Designing a small helical binder for a DUF5655 domain

How can a small protein hold a surface that is greasy in some places and charged in others? The target, a bacterial DUF5655 domain-containing protein, poses this problem with a mostly helical site where methionines and leucines lie among polar side chains, lysines and glutamates. A binder must cover the nonpolar parts while leaving the polar groups either water or a partner. All structures and outcomes here are computed predictions, with no experimental confirmation.

The target sequence is: MATPEEMLQTMINNMPEKTGKSLNDWHAVLKSSGLAKHGEFMKLLKGEHGVTHGFANTISQLYLKPELLEKKAESGDEADEKLLKGKDGIVDIFQKAKSQFKEVKGDVEFSYKNTYISLRTPKKQFALLQPSTKTRVDIGLNLKGVAPEGTVEAAGSWNAMVTHRVKLTAADQVDANLAQWIQKAYDANC

The starting binder, 66 residues long, is: QNFTSEEIPGQYALFMLLLRKEKEEAEKRGEKIRFTRSLLRELMKKFGIEVDLEPFFDEIIEEMNQ

Here is the predicted structure of the unmutated complex.
């Protein structure tokens, strides 16, 4: 499904064909006009240049608010901060756990959701990383047919997307044994 | 009509980006906007959105109030 950013870019890409000028060229016309207000731009674009309302509104709004076209980060530190808002006590746990997923041997996609990171092979989700509470990080693993062992427990009713859960309440629980379980989950779903 | 079929997706997208900016600015002030149908109509007027986006309001409200 196309994002609002992608849909708007499509309209912008069609602008030369539909209006006779690119967005950048229209913005040069607005700059040369000496005008400053949205209503003035609309009169100019529609009245003098025959631009239809939808394109004129888009040209004017993007001229006045160029930050609307700036791509926001959807991964990395900014996306992590969004997931961790109000959960300062688990930041070290979360970041240490995340680093283990970065070290997985294979093609791992970090797909940020509203409340967790979906960890995916090219084929499907193999894990999830969730800052579940102010004191706990959960790792979900897809290990169909594998018996629970030690800290790797059955997910039960906790999350239907995974078969196993690891509860993390301290950063030292992110260890080599956990790394091996993470790699096993990747290998089983690649 | 003032709009082609291509302009409707573009105006929907422009509206969504403008709504996200309003929400972000309110959060910087420590405020939380609750988007309602009445507020969306008001903001459509403010942002010069003349295409009929009412059929999408339930989806917009659901997304914006997450």
């Amino acid at each position: 499904m196309a994002t609002p950013e992608e849909m708007l870019q499509t309209m912008i890409n069609n602008m030369p064909e539909k209006t006779g000028k690119s967005l950048n060229d229209w913005h040069a016309v607005l700059k040369s006009s000496g005008l400053a207000k949205h209503g003035e731009f609309m009169k100019l674009l529609k009245g003098e240049h025959g631009v239809t309302h939808g394109f004129a509104n888009t040209i004017s709004q993007l001229y006045l608010k160029p930050e609307l076209l700036e791509k926001k980060a959807e991964s990395g530190d900014e996306a992590d901060e969004k997931l961790l808002k109000g959960k300062d006590g688990i930041v070290d746990i979360f970041q240490k756990a995340k680093s283990q997923f970065k070290e997985v041997k294979g093609d791992v996609e970090f797909s940020y959701k509203n409340t967790y990171i979906s960890l995916r092979t090219p084929k499907k989700q193999f894990a999830l990383l969730q800052p579940s509470t102010k004191t706990r990080v959960d790792i979900g693993l897809n290990l169909k047919g594998v018996a629970p062992e030690g800290t790797v427990e059955a997910a039960g009713s906790w999350n239907a997307m995974v078969t196993h859960r690891v509860k993390l309440t301290a950063a030292d629980q992110v260890d080599a044994n956990l790394a091996q379980w993470i790699q096993k989950a990747y290998d089983a779903n690649c | 009509q003032n709009f082609t079929s291509e302009e409707i997706p573009g105006q929907y997208a422009l509206f969504m980006l403008l709504l996200r900016k309003e929400k972000e600015e309110a959060e910087k002030r420590g405020e939380k906007i609750r988007f309602t149908r009445s507020l969306l109509r008001e903001l459509m007027k403010k942002f010069g959105i003349e295409v009929d986006l009412e059929p999408f309001f339930d989806e917009i409200i659901e997304e914006m109030n997450q």

The binder's first helix supplies most of the starting contacts, running from target K18 past M7 and T58 to L68. The end of its second helix and the following loop meet target H53, N57 and Q61. Each mutant is made from, and compared with, the current lead, meaning the best design so far.

The first mutant, E6L+F47Y+Q66N, brings no predicted gain or loss in binding. Binder position 6 trades a salt bridge with target K18 for nonpolar contact with N14 and K18, perhaps an even exchange. Position 47 hydrogen-bonds to target N57 and Q61 through its backbone, which tyrosine does as well, and position 66 has no lasting contact. The starting design remains the lead.

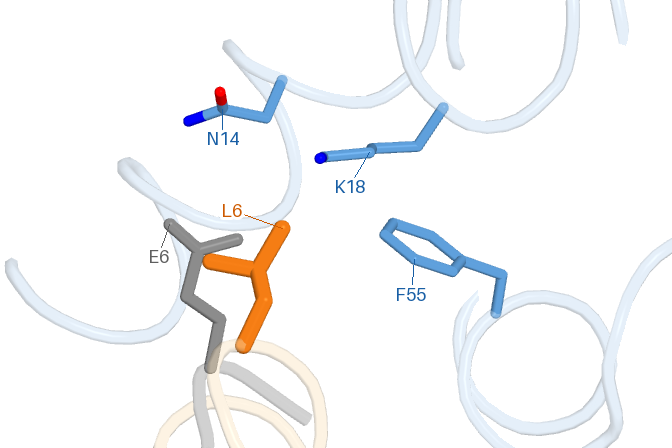
E6L beside target N14, K18 and F55, with the old side chain gray, the new one orange and target residues blue. Throughout, dashed lines are the polar contacts of just the one model drawn; some don't hold up in repeat predictions, and the text doesn't count them.

L18F is scored against the current lead, and its predicted binding is worse. Leucine on the binder's first helix rests against target K65 and L68, whereas phenylalanine meets Q61 and L68. Binder L14 also loses target N57 and T58, and binder K21 its salt bridge to E67. The rigid ring seems to unsettle its neighbors, and leucine stays.

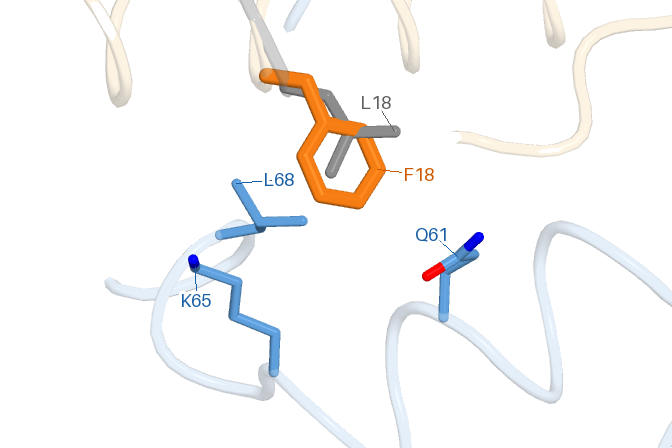
L18F with target Q61, K65 and L68.

With A13G, the modelled complex seems more tightly bound. Alanine on the first helix presses against target P4, M7 and L8, while glycine only grazes P4 and M7, and binder P9 gains contact with M7. Glycine usually costs a helix some stability, but removing the methyl group may let this one settle better against the target. This mutant becomes the current lead.

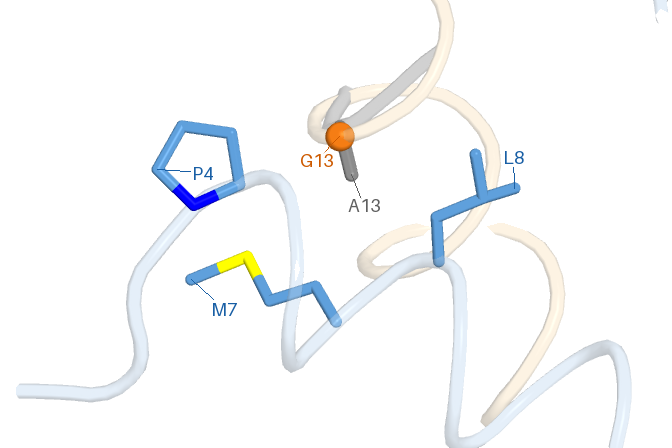
A13G with target P4, M7 and L8.

Benchmarked against the current lead, E24R ranks equally for predicted binding. Farther along the first helix, the glutamate now only brushes target K72, and arginine only brushes target E78. Neither forms a firm ion pair, which may be why reversing the charge matters little. The lead is unchanged.

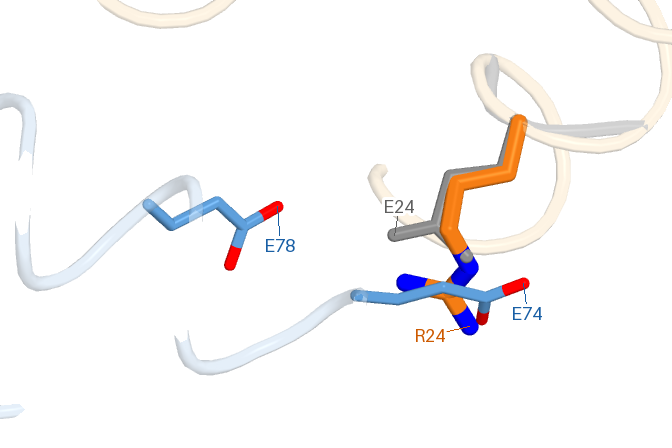
E24R near target E74 and E78, with the old binder laid onto the new pose.

In comparison to the current lead, the binder carrying L14M+M16K+R20K shows a large predicted loss of affinity. Methionine at 14 keeps target T58 and Q61 and adds L8, and lysine at 16 still meets target P4. Lysine at 20, however, lacks arginine's salt bridge to target E5, and binder L18 loses contact with K65. Keeping a charge does not guarantee keeping its partner, although the blame cannot be assigned to one substitution. None is kept.

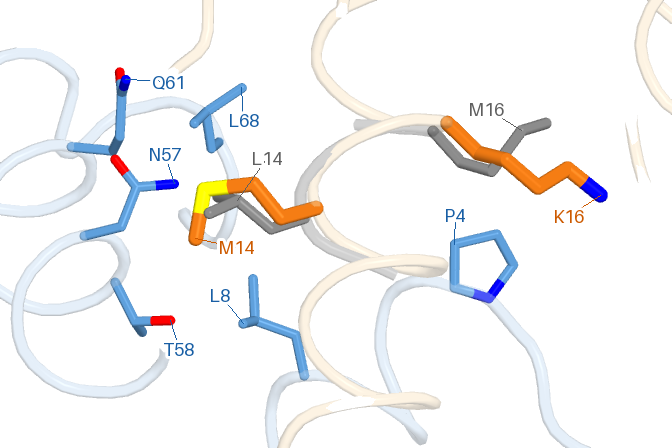
L14M and M16K among target P4, L8, T58 and Q61.

With E6L+Q11F+L14R+L18E, the binder likely ranks far below the current lead in predicted binding. The model cannot place it reliably, so only the old contacts can be read. Phenylalanine cannot make binder Q11's hydrogen bonds to target N57, T58 and the G54 backbone, and charges replace the leucines that covered target T58, Q61, K65 and L68. Either could be costly, and the mutant is discarded.

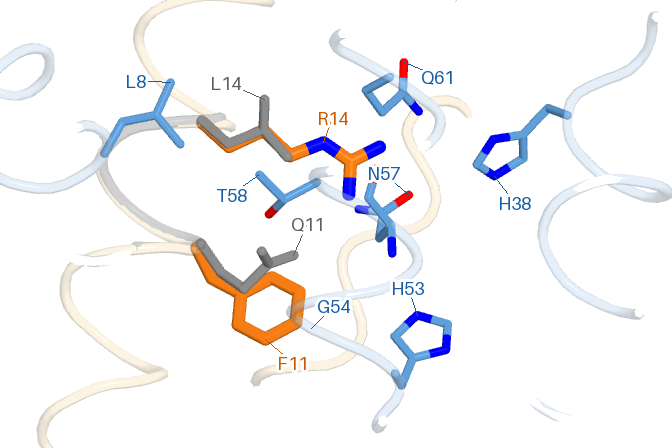
L14R and Q11F near target G54, N57, T58 and Q61, with the mutant laid onto the earlier design's pose.

F47Y+E50R+Q66N gives no predicted gain and no loss. The backbone bonds at 47 persist, and position 66 again has no steady partner. In the binder's loop, arginine at 50 keeps the contact with target H53 and adds a hydrogen bond to it, but brings a positive charge near target K46. These effects may cancel, and the lead stands.

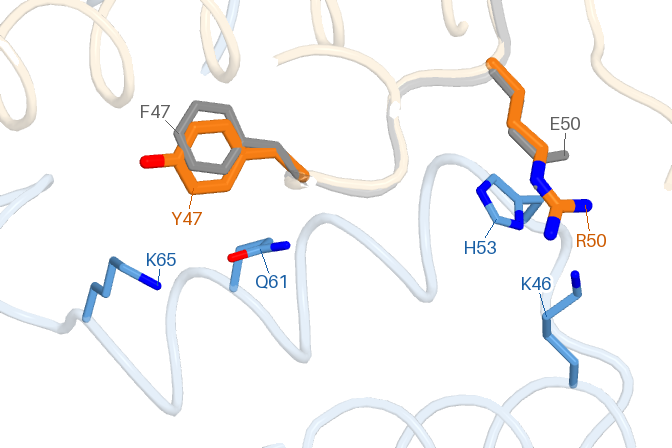
F47Y and E50R with target K46, H53, Q61 and K65.

Scored against the current lead, R20T+E24D+I49V is predicted to bind worse. Short, neutral threonine cannot reproduce the salt bridge from binder R20 to target E5. Aspartate at 24 gives up only a faint contact with target K72, and loop position 49 skims N57 as before. The lost bridge is the likeliest cause, echoing the mutant that carried R20K. These substitutions are dropped.

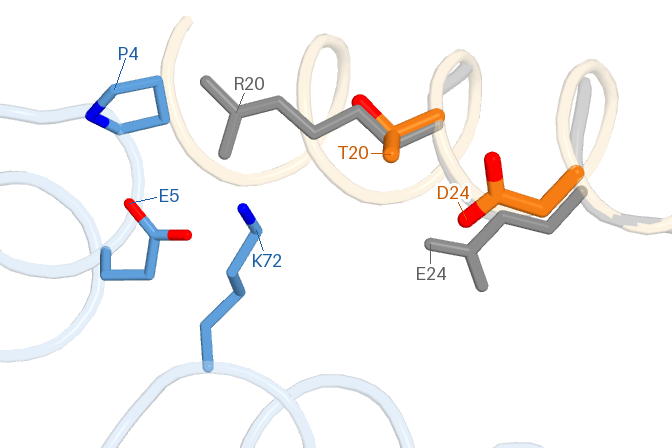
R20T and E24D with target P4, E5 and K72.

With E27R+F47Y+G48D, the predicted complex seems more tightly bound. Glycine in the binder's loop offered only backbone hydrogen bonds to target H53 and N57. Aspartate keeps these, lies against target H38, and hydrogen-bonds to H38 and H53, a natural role for a carboxylate beside histidines. R27 has no steady partner in this model and Y47 bonds as before, so G48D is a plausible but unisolated source of the gain. All three enter the current lead.

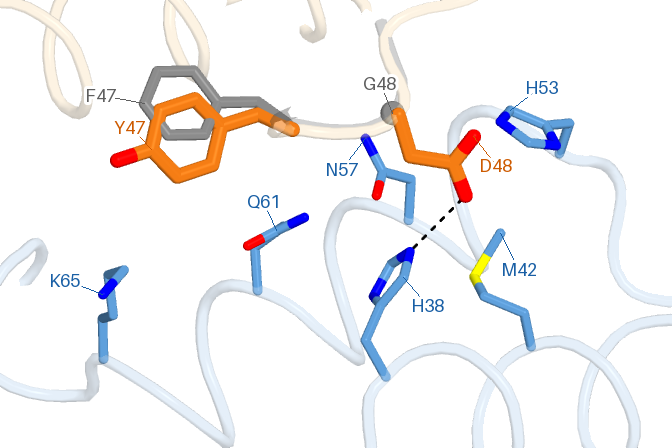
G48D and F47Y with target H38, H53, N57 and Q61.

Benchmarked against this lead, E50R alone ranks equally for predicted binding. Arginine stays against target H53 but loses the hydrogen bond that glutamate now makes there, and it sits near the like charge of target K46. The position appears tolerant of either charge. Glutamate is retained.

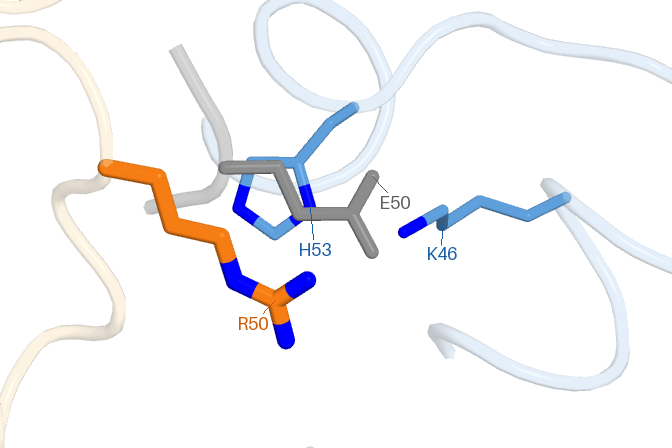
E50R with target K46 and H53.

The binder carrying R37K+E42K+M44K+E50R shows no predicted change in affinity relative to the current lead. Positions 37, 42 and 44, on the second helix, have no lasting target contact before or after, which probably explains their tolerance. R50 hydrogen-bonds to target H53 this time, still close to K46. Nothing is carried forward.

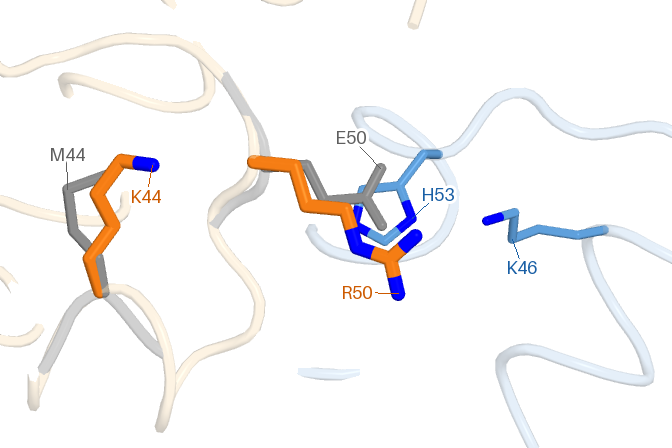
E50R and M44K, with target K46 and H53 drawn and the old binder laid onto the new pose.

With K21M+E50R+E62R, the binder is expected to rank alongside the current lead. Methionine at 21 gives up the salt bridge to target E67 but, like lysine's hydrocarbon stem, lies against K65 and L68. That suggests the bridge is dispensable when the packing survives. R50 still meets target H53, and position 62, on the third helix, has no steady partner. The lead stays.

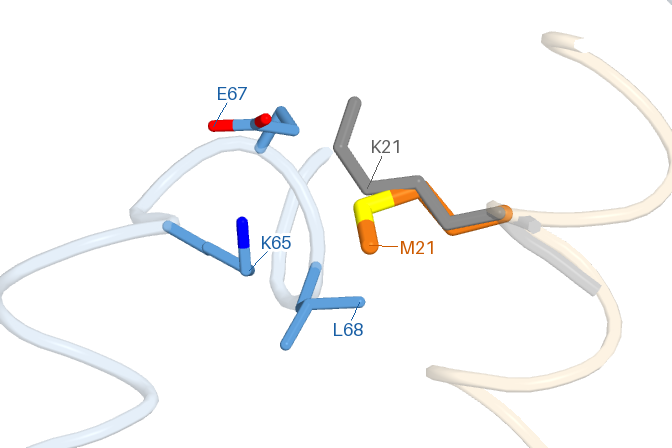
K21M with target K65, E67 and L68.

L14V+L18W+E50V is one to drop, as it is predicted to bind far worse. The shorter valine at 14 touches target L8 and T58 but loses Q61. Tryptophan at 18 reaches Q61 as well as K65 and L68, while binder K21 loses K65. Valine at 50 touches target H53 without a hydrogen bond. Despite some new contacts elsewhere, reshaping both leucines probably spoils the fit of the helix.

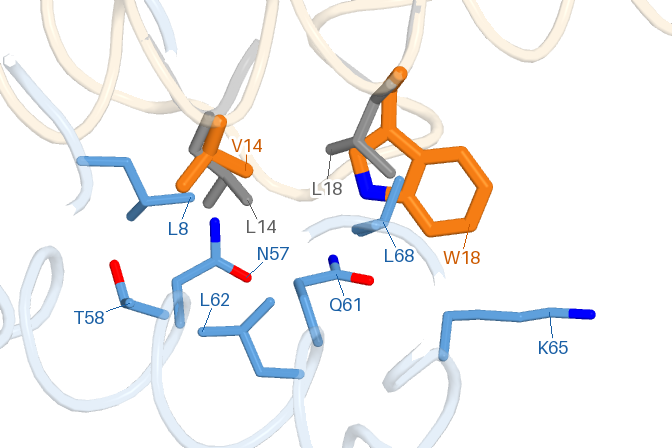
L14V and L18W among target L8, T58, Q61, K65 and L68.

E6L+P9A+E24R+E50R is scored against the current lead, and its predicted binding is better. Leucine at 6 exchanges the salt bridge with target K18 for a broad contact across T10, M11, N14, K18 and F55. Alanine at 9 keeps target M7, arginine at 24 gains a salt bridge to E74, and R50 remains against H53.

E6L, E24R and E50R have each appeared in neutral mutants, so context seems to matter. Replacing proline may let the start of the helix adjust and seat L6 more fully, but no mutant isolates P9A. All four pass into the current lead.

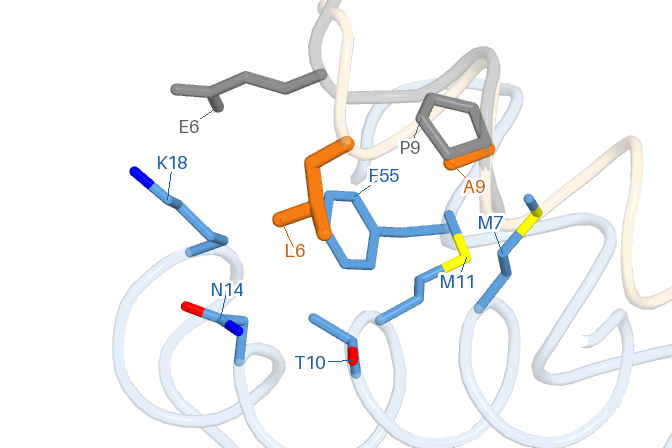
E6L and P9A with target M7, T10, M11, N14, K18 and F55.

With Q11R+L18K+Y47R, the modelled complex seems far more loosely bound, and no dependable binding geometry emerges. Long, charged arginine may be unable to copy the bonds from binder Q11 to target G54, N57 and T58. Lysine at 18 would put a positive charge by target K65, and arginine at 47 might disturb the backbone that meets N57 and Q61. These causes cannot be separated, and the lead is kept.

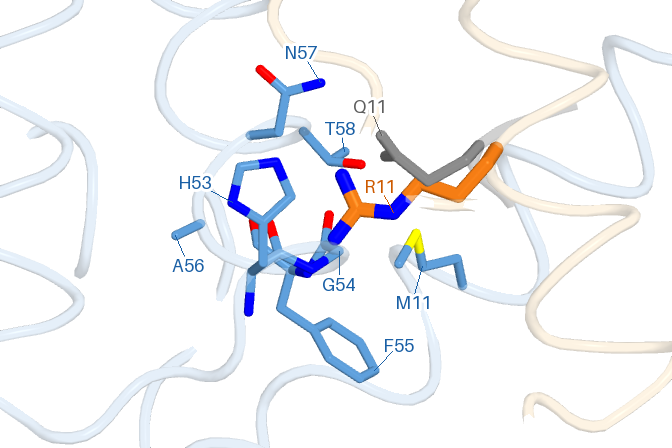
Q11R near target G54, N57 and T58, with the mutant laid onto the earlier design's pose.

Benchmarked against the current lead, A9M+L18Y+I49L ranks lower for predicted binding. Methionine at 9 adds target T10 to its contact with M7, and position 49 still only skims N57. Tyrosine at 18 keeps target K65 and L68 and hydrogen-bonds to Q61, while binder K21 loses its bridge to E67. The added contacts do not account for the decline, though a ring at 18 may again be too bulky. The mutant is set aside.

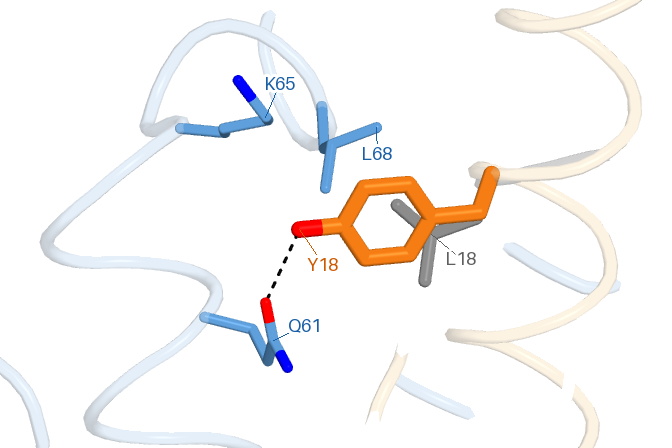
L18Y with target Q61, K65 and L68, the old binder laid onto the new pose.

In comparison to the current lead, the binder carrying E7R+R24E+I49Q shows a predicted loss of affinity. Binder E7 lies against target M11, G54 and F55 and hydrogen-bonds to T52 and the G54 backbone. Arginine, a donor in place of an acceptor, only grazes T52 and F55, and neighboring binder L6 loses target M11, N14 and K18. Glutamate at 24 forfeits the bridge to target E74, while position 49 changes little. Both ends of the helix seem to suffer, and the lead is unchanged.

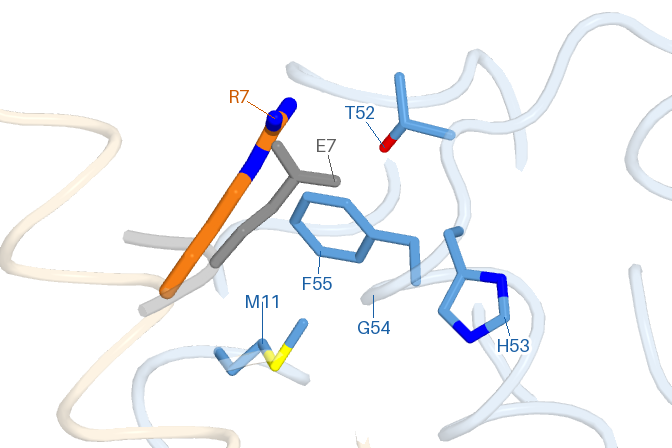
E7R with target M11, T52, G54 and F55.

The best design overall therefore carries E6L+P9A+A13G+E24R+E27R+F47Y+G48D+E50R. It is predicted to bind far better than the start, with a confidently modelled interface in which binder R27 now forms salt bridges to target E78 and E81.

Its sequence is: QNFTSLEIAGQYGLFMLLLRKEKREARKRGEKIRFTRSLLRELMKKYDIRVDLEPFFDEIIEEMNQ

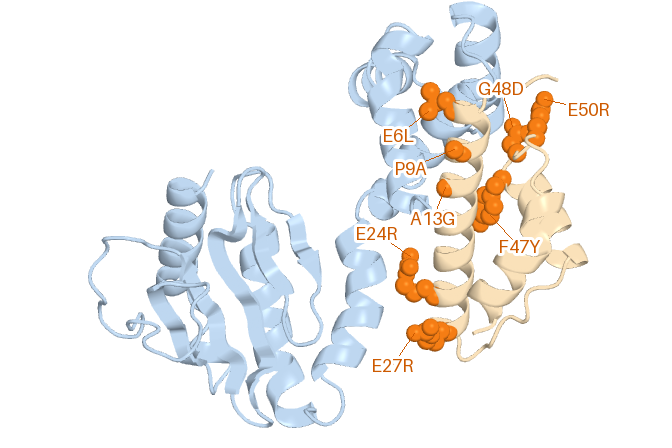
The final complex, with the target pale blue, the binder pale orange and side chains that differ from the start as orange spheres.

The predictions favor a first helix that fits closely along this target. Binder E7 and Q11 supply hydrogen bonds around target T52, G54, N57 and T58. Position 13 does better as glycine than alanine opposite target P4 and M7, and in the final setting leucine at 6, with alanine nearby at 9, covers the patch around target M11 and F55. Leucine is favored at 14 and 18, facing target Q61, K65 and L68, while 21 accepts lysine or methionine.

The favored charges are arginines at binder 20, 24 and 27, facing target E5, E74, E78 and E81, with aspartate at 48 beside target H38 and H53. Position 47 works through its backbone with either phenylalanine or tyrosine, and 50 accepts glutamate or arginine. The predictions argue against rings at 18, charges at 14 or 18, and the loss of E7, Q11 or R20, although of these only L18F is tested alone.